The binder covers a face of a Clostridium phage protein built mainly from beta strands, where exposed hydrophobic side chains are bordered by charged residues and loops. It is a helical minibinder of 73 residues.

Target sequence: MAKKDFKNFRDPVVYVLNQELRKRNLRNKVSIEPGWDGELIQYPVELIRDSNKKVTKIIYATGADQWSQKLIRDGTGKIYQVKTTFPDSSTETIQINRFDNVVNTITEV

Starting binder sequence: QRRLSPRGEGLFIRAAFKAWVAGKDGSPEEFARLMVLAGGDSARRFLRRNQDRLSSPEAREAAEILAAFLRSQ

All structures and binding effects here are computed, not measured. Each variant is made from the best design so far, called the reference, and compared with it. Residues belong to the binder unless marked as the target's.

## Variant 1

I'd call P6R with A15I a heavy loss for predicted binding. In helix 1, P6 has no steady contact, while A15 rests against target V82. The variant cannot be placed reliably on the target. Isoleucine may crowd a space suited to alanine, though its effect cannot be separated from losing the proline.

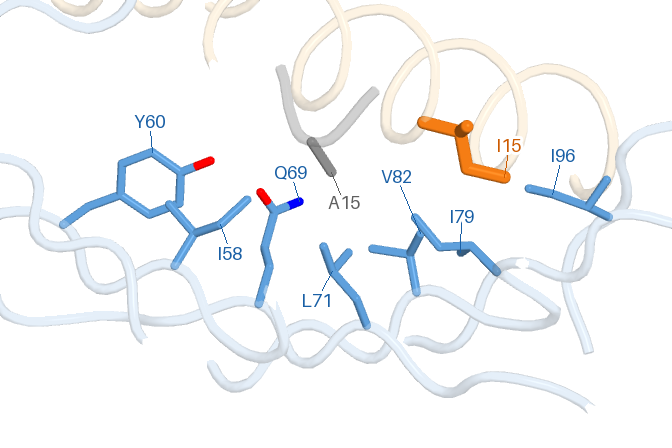
A15I is overlaid on the reference pose near target L71 and V82, with the old side chain gray, the new one orange and target residues blue. Only one of the repeated predictions is pictured each time, with dashes for its possible hydrogen bonds; the discussion ignores those that don't recur across predictions.

## Variant 2

Together, R3N, R7K and R33K seem to hurt modelled binding. Position 3 still only grazes target E108. K7 keeps the salt bridge to target E92 and adds contact with target F86. However, position 33 loses its faint contact with target V102 and V103, and L11 leaves target T84. These small changes do not clearly explain the loss.

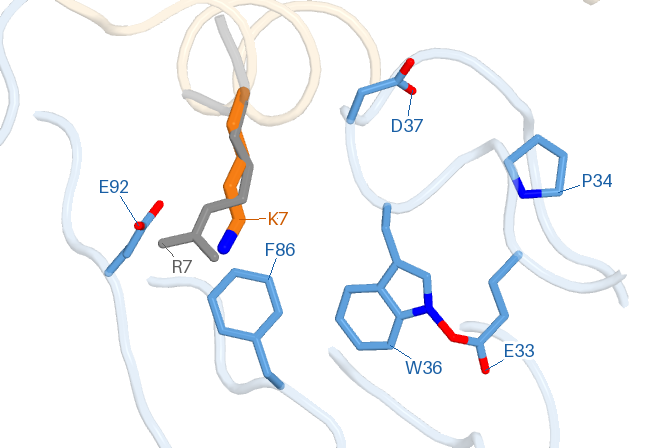
R7K is shown beside target W36, F86 and E92.

## Variant 3

Introducing L37R and A38M sharply lowers predicted affinity. In the reference, L37 in helix 2 lies against target V103 and I106, and A38 brushes the latter. No dependable bound arrangement emerges for the variant. A charge on this hydrophobic patch is probably costly, and methionine may add crowding.

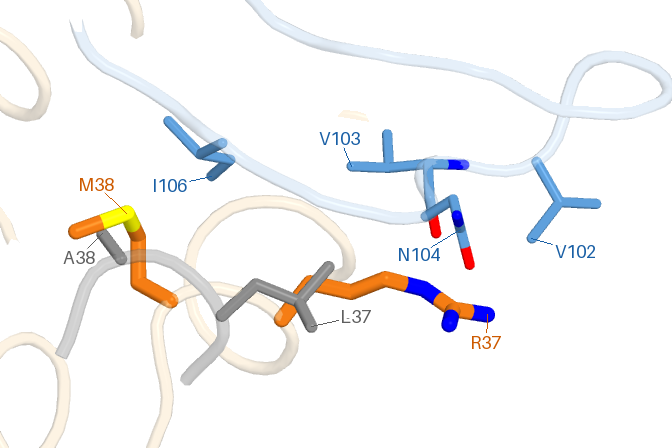
L37R and A38M are overlaid near target V103 and I106.

## Variant 4

With R2V, R7Q and L11F applied, binding is expected to be greatly reduced. The edits remove the charges that pair R2 with target E108 and R7 with target E92. They also enlarge L11, which nestles against target W67, T84 and F86. The variant's placement is uncertain, so lost salt bridges and an ill-fitting ring both remain possible causes.

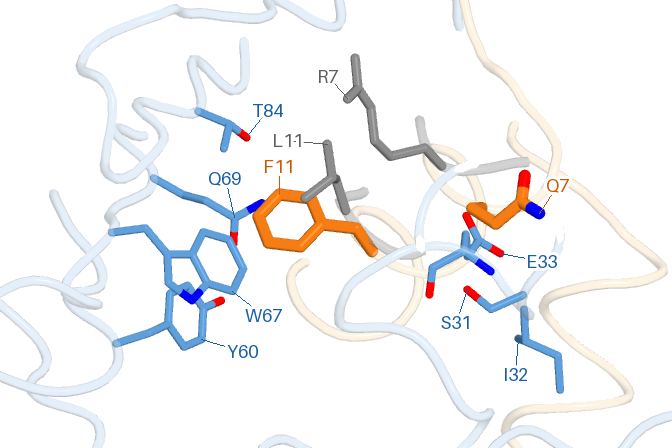
L11F and R7Q are overlaid near target W67, Q69 and T84.

## Variant 5

The R33F and R45E variant is predicted to bind far less strongly than the reference. Both arginines are peripheral, R33 skimming target V102 and V103, and R45 in helix 3 skimming target D37 and G38. No convincing complex forms. Glutamate may be repelled by the target's acidic loop, but the light original contacts settle little.

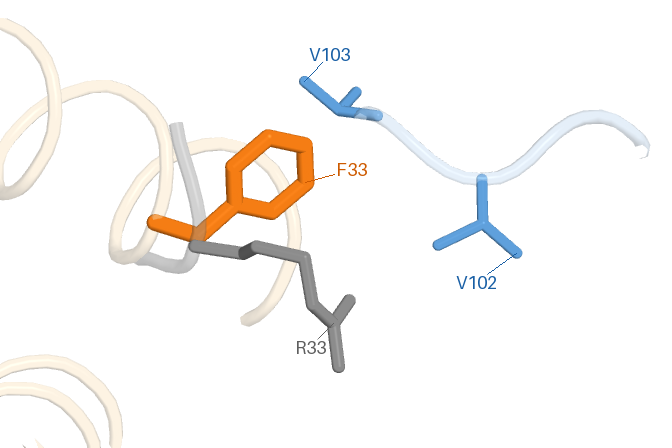
R33F is overlaid near target V102 and V103.

## Variant 6

I'd call P6Y with R33I a major setback for computed binding. P6 has no lasting partner and R33 only just reaches the target, yet the variant loses any well-defined placement. The contacts do not explain this. The edits might instead disturb the binder's own helices.

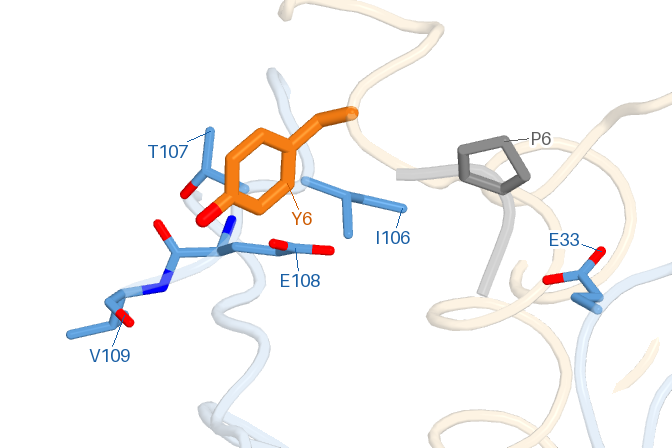
P6Y is overlaid near target E33 and E108.

## Variant 7

R2P with G10R appears to weaken predicted binding. R2 holds target E108 through a backbone hydrogen bond and a salt bridge. Proline, lacking both an amide hydrogen and a charge, keeps neither. R10 finds no steady partner where glycine grazed target W36. The binder shifts, gaining some contacts along helix 1 but losing Q1's hydrogen bond to target T107, which suggests a loosened N-terminal anchor.

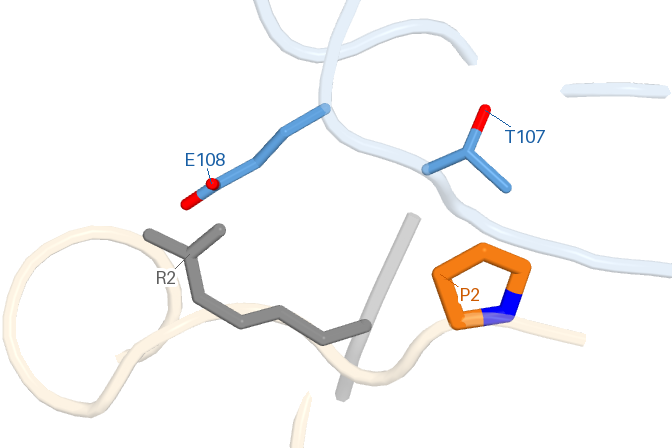
R2P is shown beside target T107 and E108.

## Variant 8

Introducing L11K and S42N greatly lowers modelled affinity. S42 in helix 3 has no regular contact, whereas L11 occupies the largely nonpolar patch at target W67, T84 and F86. The variant has no trustworthy binding position. Burying lysine's charge is the likelier cause, although it is not tested alone.

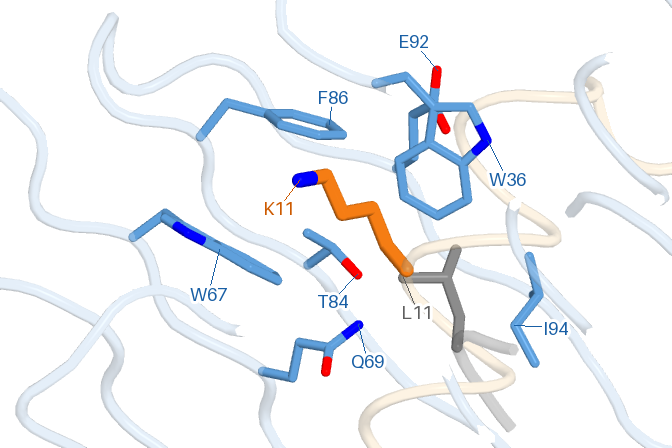
L11K is shown with target W67, T84 and F86.

## Variant 9

With S5K and A22Y applied, predicted binding falls steeply. S5 hydrogen-bonds to target E108 through both backbone and side chain, and the backbone of A22 bonds to target R49. The variant does not settle into a clear position. Losing serine's hydroxyl or forcing in tyrosine's bulk could each contribute. The starting design remains the reference.

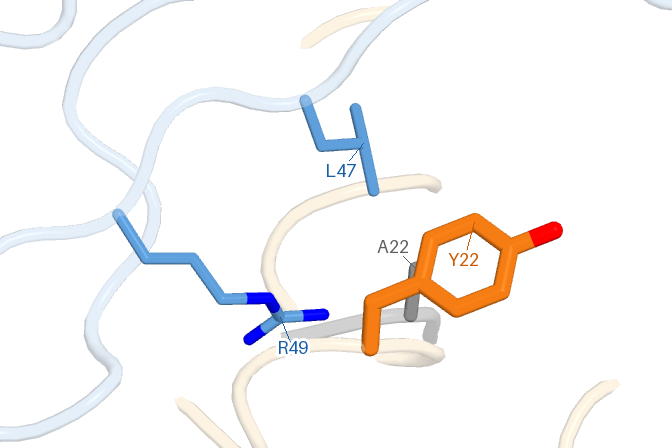
A22Y is overlaid near target L47 and R49.

## Variant 10

The K18Q and L34I variant is predicted to bind more strongly than the reference. K18 lies across target I41, V45 and I58, and glutamine retains the last of these. I34 keeps target V103 but gives up target I96. Meanwhile, R14 gains a hydrogen bond to the backbone of target G38 and contact with target E39.

Removing a charge from hydrophobic surroundings may outweigh the lost packing, but neither edit can be credited alone. Both are carried forward into the new reference.

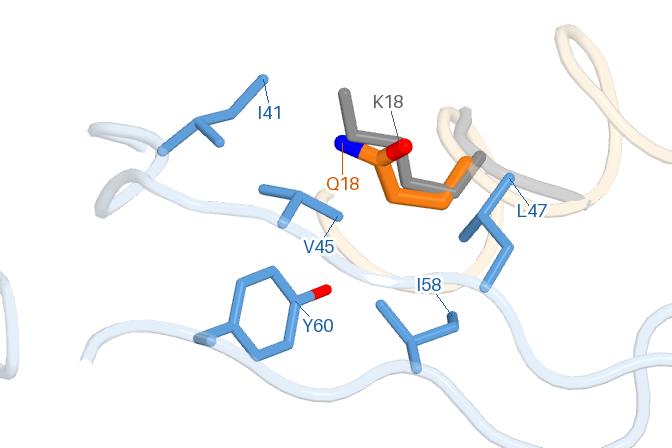
K18Q is shown beside target I41, V45 and I58.

## Variant 11

I'd call Q1V with I34F a large loss for predicted binding. Valine touches target T107 but cannot reproduce glutamine's hydrogen bond, and contact with target V109 disappears. F34 still meets target V103. Elsewhere, R14 loses its packing against target E39 and I41, while binder R49 gains a salt bridge to target D37. The missing hydrogen bond or rearrangement around the larger ring may be responsible.

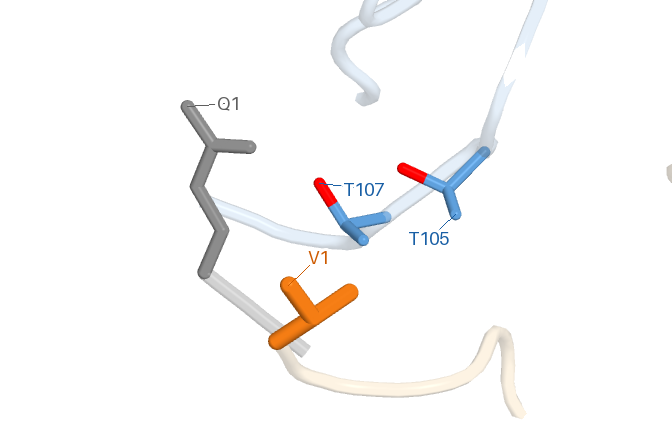
Q1V is shown beside target T105 and T107.

## Variant 12

L4P, R7K and E30Q together seem to damage modelled binding severely. L4 fits against target I94, I106, T107 and E108, R7 pairs with target E92, and E30 has no stable contact in this reference. No reliable complex emerges. Proline plausibly removes packing and constrains the N-terminal loop, though R7K also appears in the weaker variant 2.

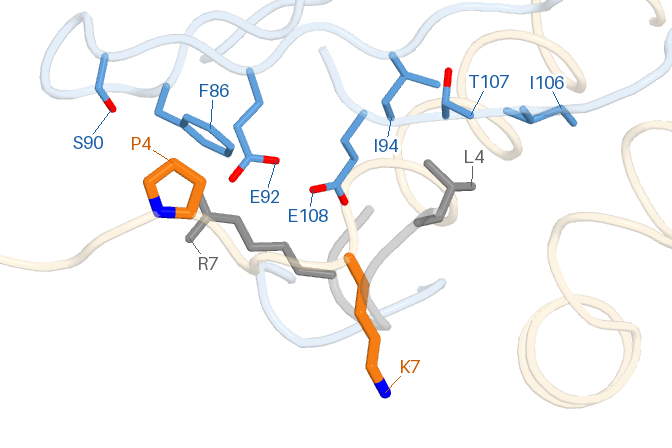
L4P and R7K are overlaid near target E92, I94 and I106.

## Variant 13

Introducing G23P, E30D and N50Y cuts predicted affinity drastically. N50 in helix 3 hydrogen-bonds to the backbone of target E39 and I41, a geometry tyrosine is unlikely to match. G23 only grazes target R49 and V55, but proline could distort helix 1. E30 has no steady partner. With the variant's position unresolved, these explanations remain inferences.

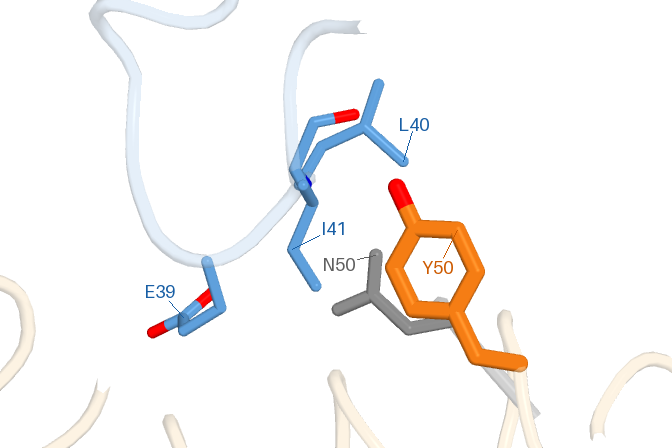
N50Y is overlaid near target E39, L40 and I41.

## Variant 14

With R2K, R45Y and R49K applied, binding is expected to be reduced. K2 retains the backbone hydrogen bond to target E108 but loses the salt bridge. In the reference, binder R45 and R49 both pair with target E39. Now Y45 makes no steady contact, and K49 rests on target L40. Lost charge pairing probably matters, and lysine does not automatically substitute for arginine.

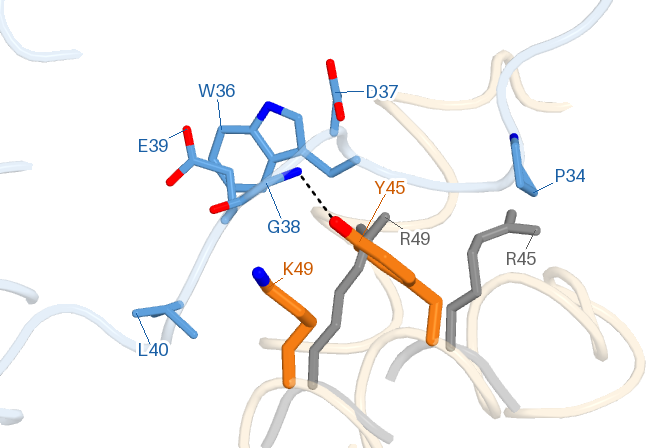
R49K and R45Y are shown near target D37, E39 and L40.

## Variant 15

The G23D, Q51R and S55K variant is computed to bind more strongly than the reference. Where glycine hardly reaches the target, D23 forms salt bridges with target R49 and R73, lies against target K54 and V55, and hydrogen-bonds to that valine's backbone. Position 51 remains without a partner, while K55 gains contact with target Y43.

A carboxylate complementing this basic patch is the most evident explanation, although the edits are not separated. All three join the reference.

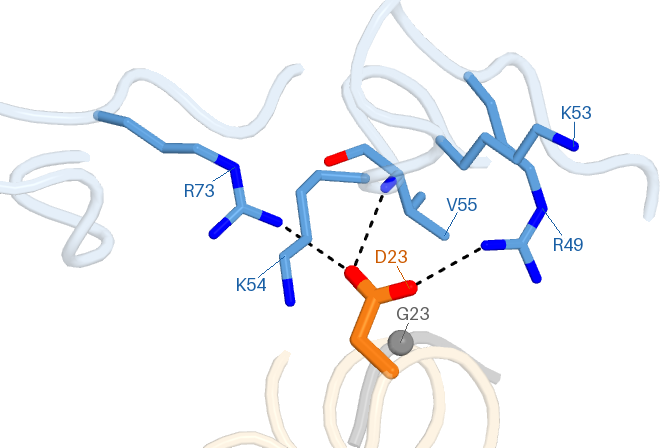
G23D is shown with target R49, K54, V55 and R73.

## Variant 16

I'd call R14M with Q18Y a loss for predicted binding. R14 hydrogen-bonds to the backbone of target G35, W36, G38 and L40. Methionine makes nonpolar contacts, including target W36, Y60 and W67, but cannot donate those bonds. Y18 keeps target I58 and Y60 and adds target L40 and V45. The added packing apparently fails to repay the lost polar network.

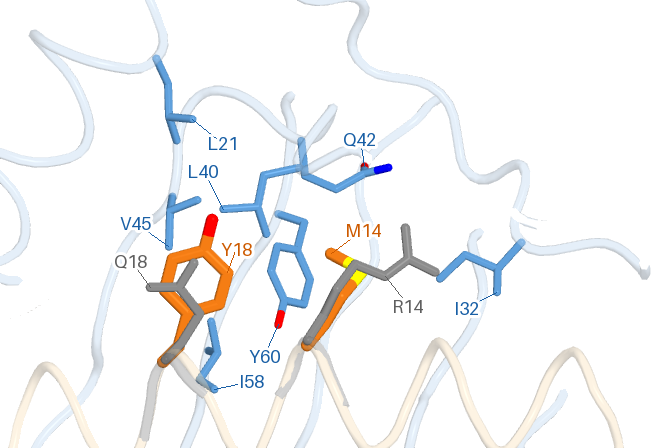
R14M and Q18Y are shown near target L40, V45, I58 and Y60.

## Variant 17

D41Y, F46M and R49K seem to hurt computed binding. Position 41 has no lasting contact before or after. Position 46 trades target E39 and I41 for target W36 and L40, and R14 loses part of its hydrogen-bond network. K49 touches target E39 without forming a salt bridge. That bridge is also lost in variant 14, suggesting that arginine suits this position better.

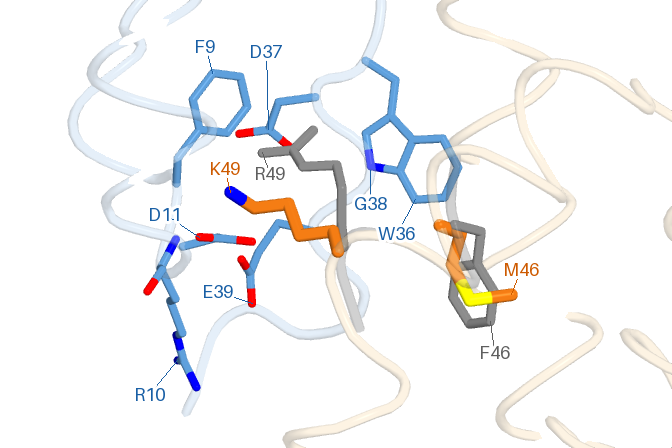
R49K and F46M are shown near target W36, G38 and E39.

## What the target wants

The best design is variant 15, which carries K18Q, G23D, L34I, Q51R and S55K and is predicted to bind far better than the start.

Final binder sequence: QRRLSPRGEGLFIRAAFQAWVADKDGSPEEFARIMVLAGGDSARRFLRRNRDRLKSPEAREAAEILAAFLRSQ

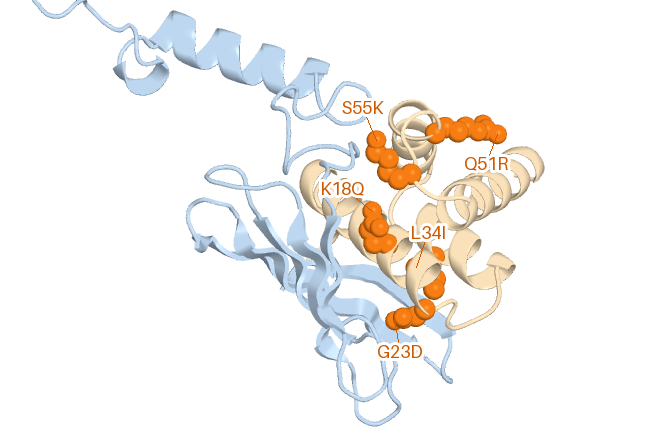
The final complex shows the target in pale blue and the binder in pale orange, with side chains that differ from the start as orange spheres.

The predictions favor a hydrophobic center in which L4, L11, F12, I34 and L37 cover the target's strands, with a small alanine at position 15 and a neutral glutamine at position 18. At the N-terminus, they favor hydrogen bonds from Q1, R2 and S5 to target T107 and E108.

Around that center, they favor matched polar groups: R7 against target E92, D23 and D25 at the basic patch around target R73, and binder R45 and R49 against target E39. R14 and N50 supply hydrogen bonds to the backbone of the target's acidic loop.

Because every variant combines edits, these preferences are inferred. The predictions argue against charges at positions 11 and 37, extra bulk at positions 15, 22 and 38, prolines at positions 2, 4 and 23, and exchanging a hydrogen-bond network for nonpolar contact alone.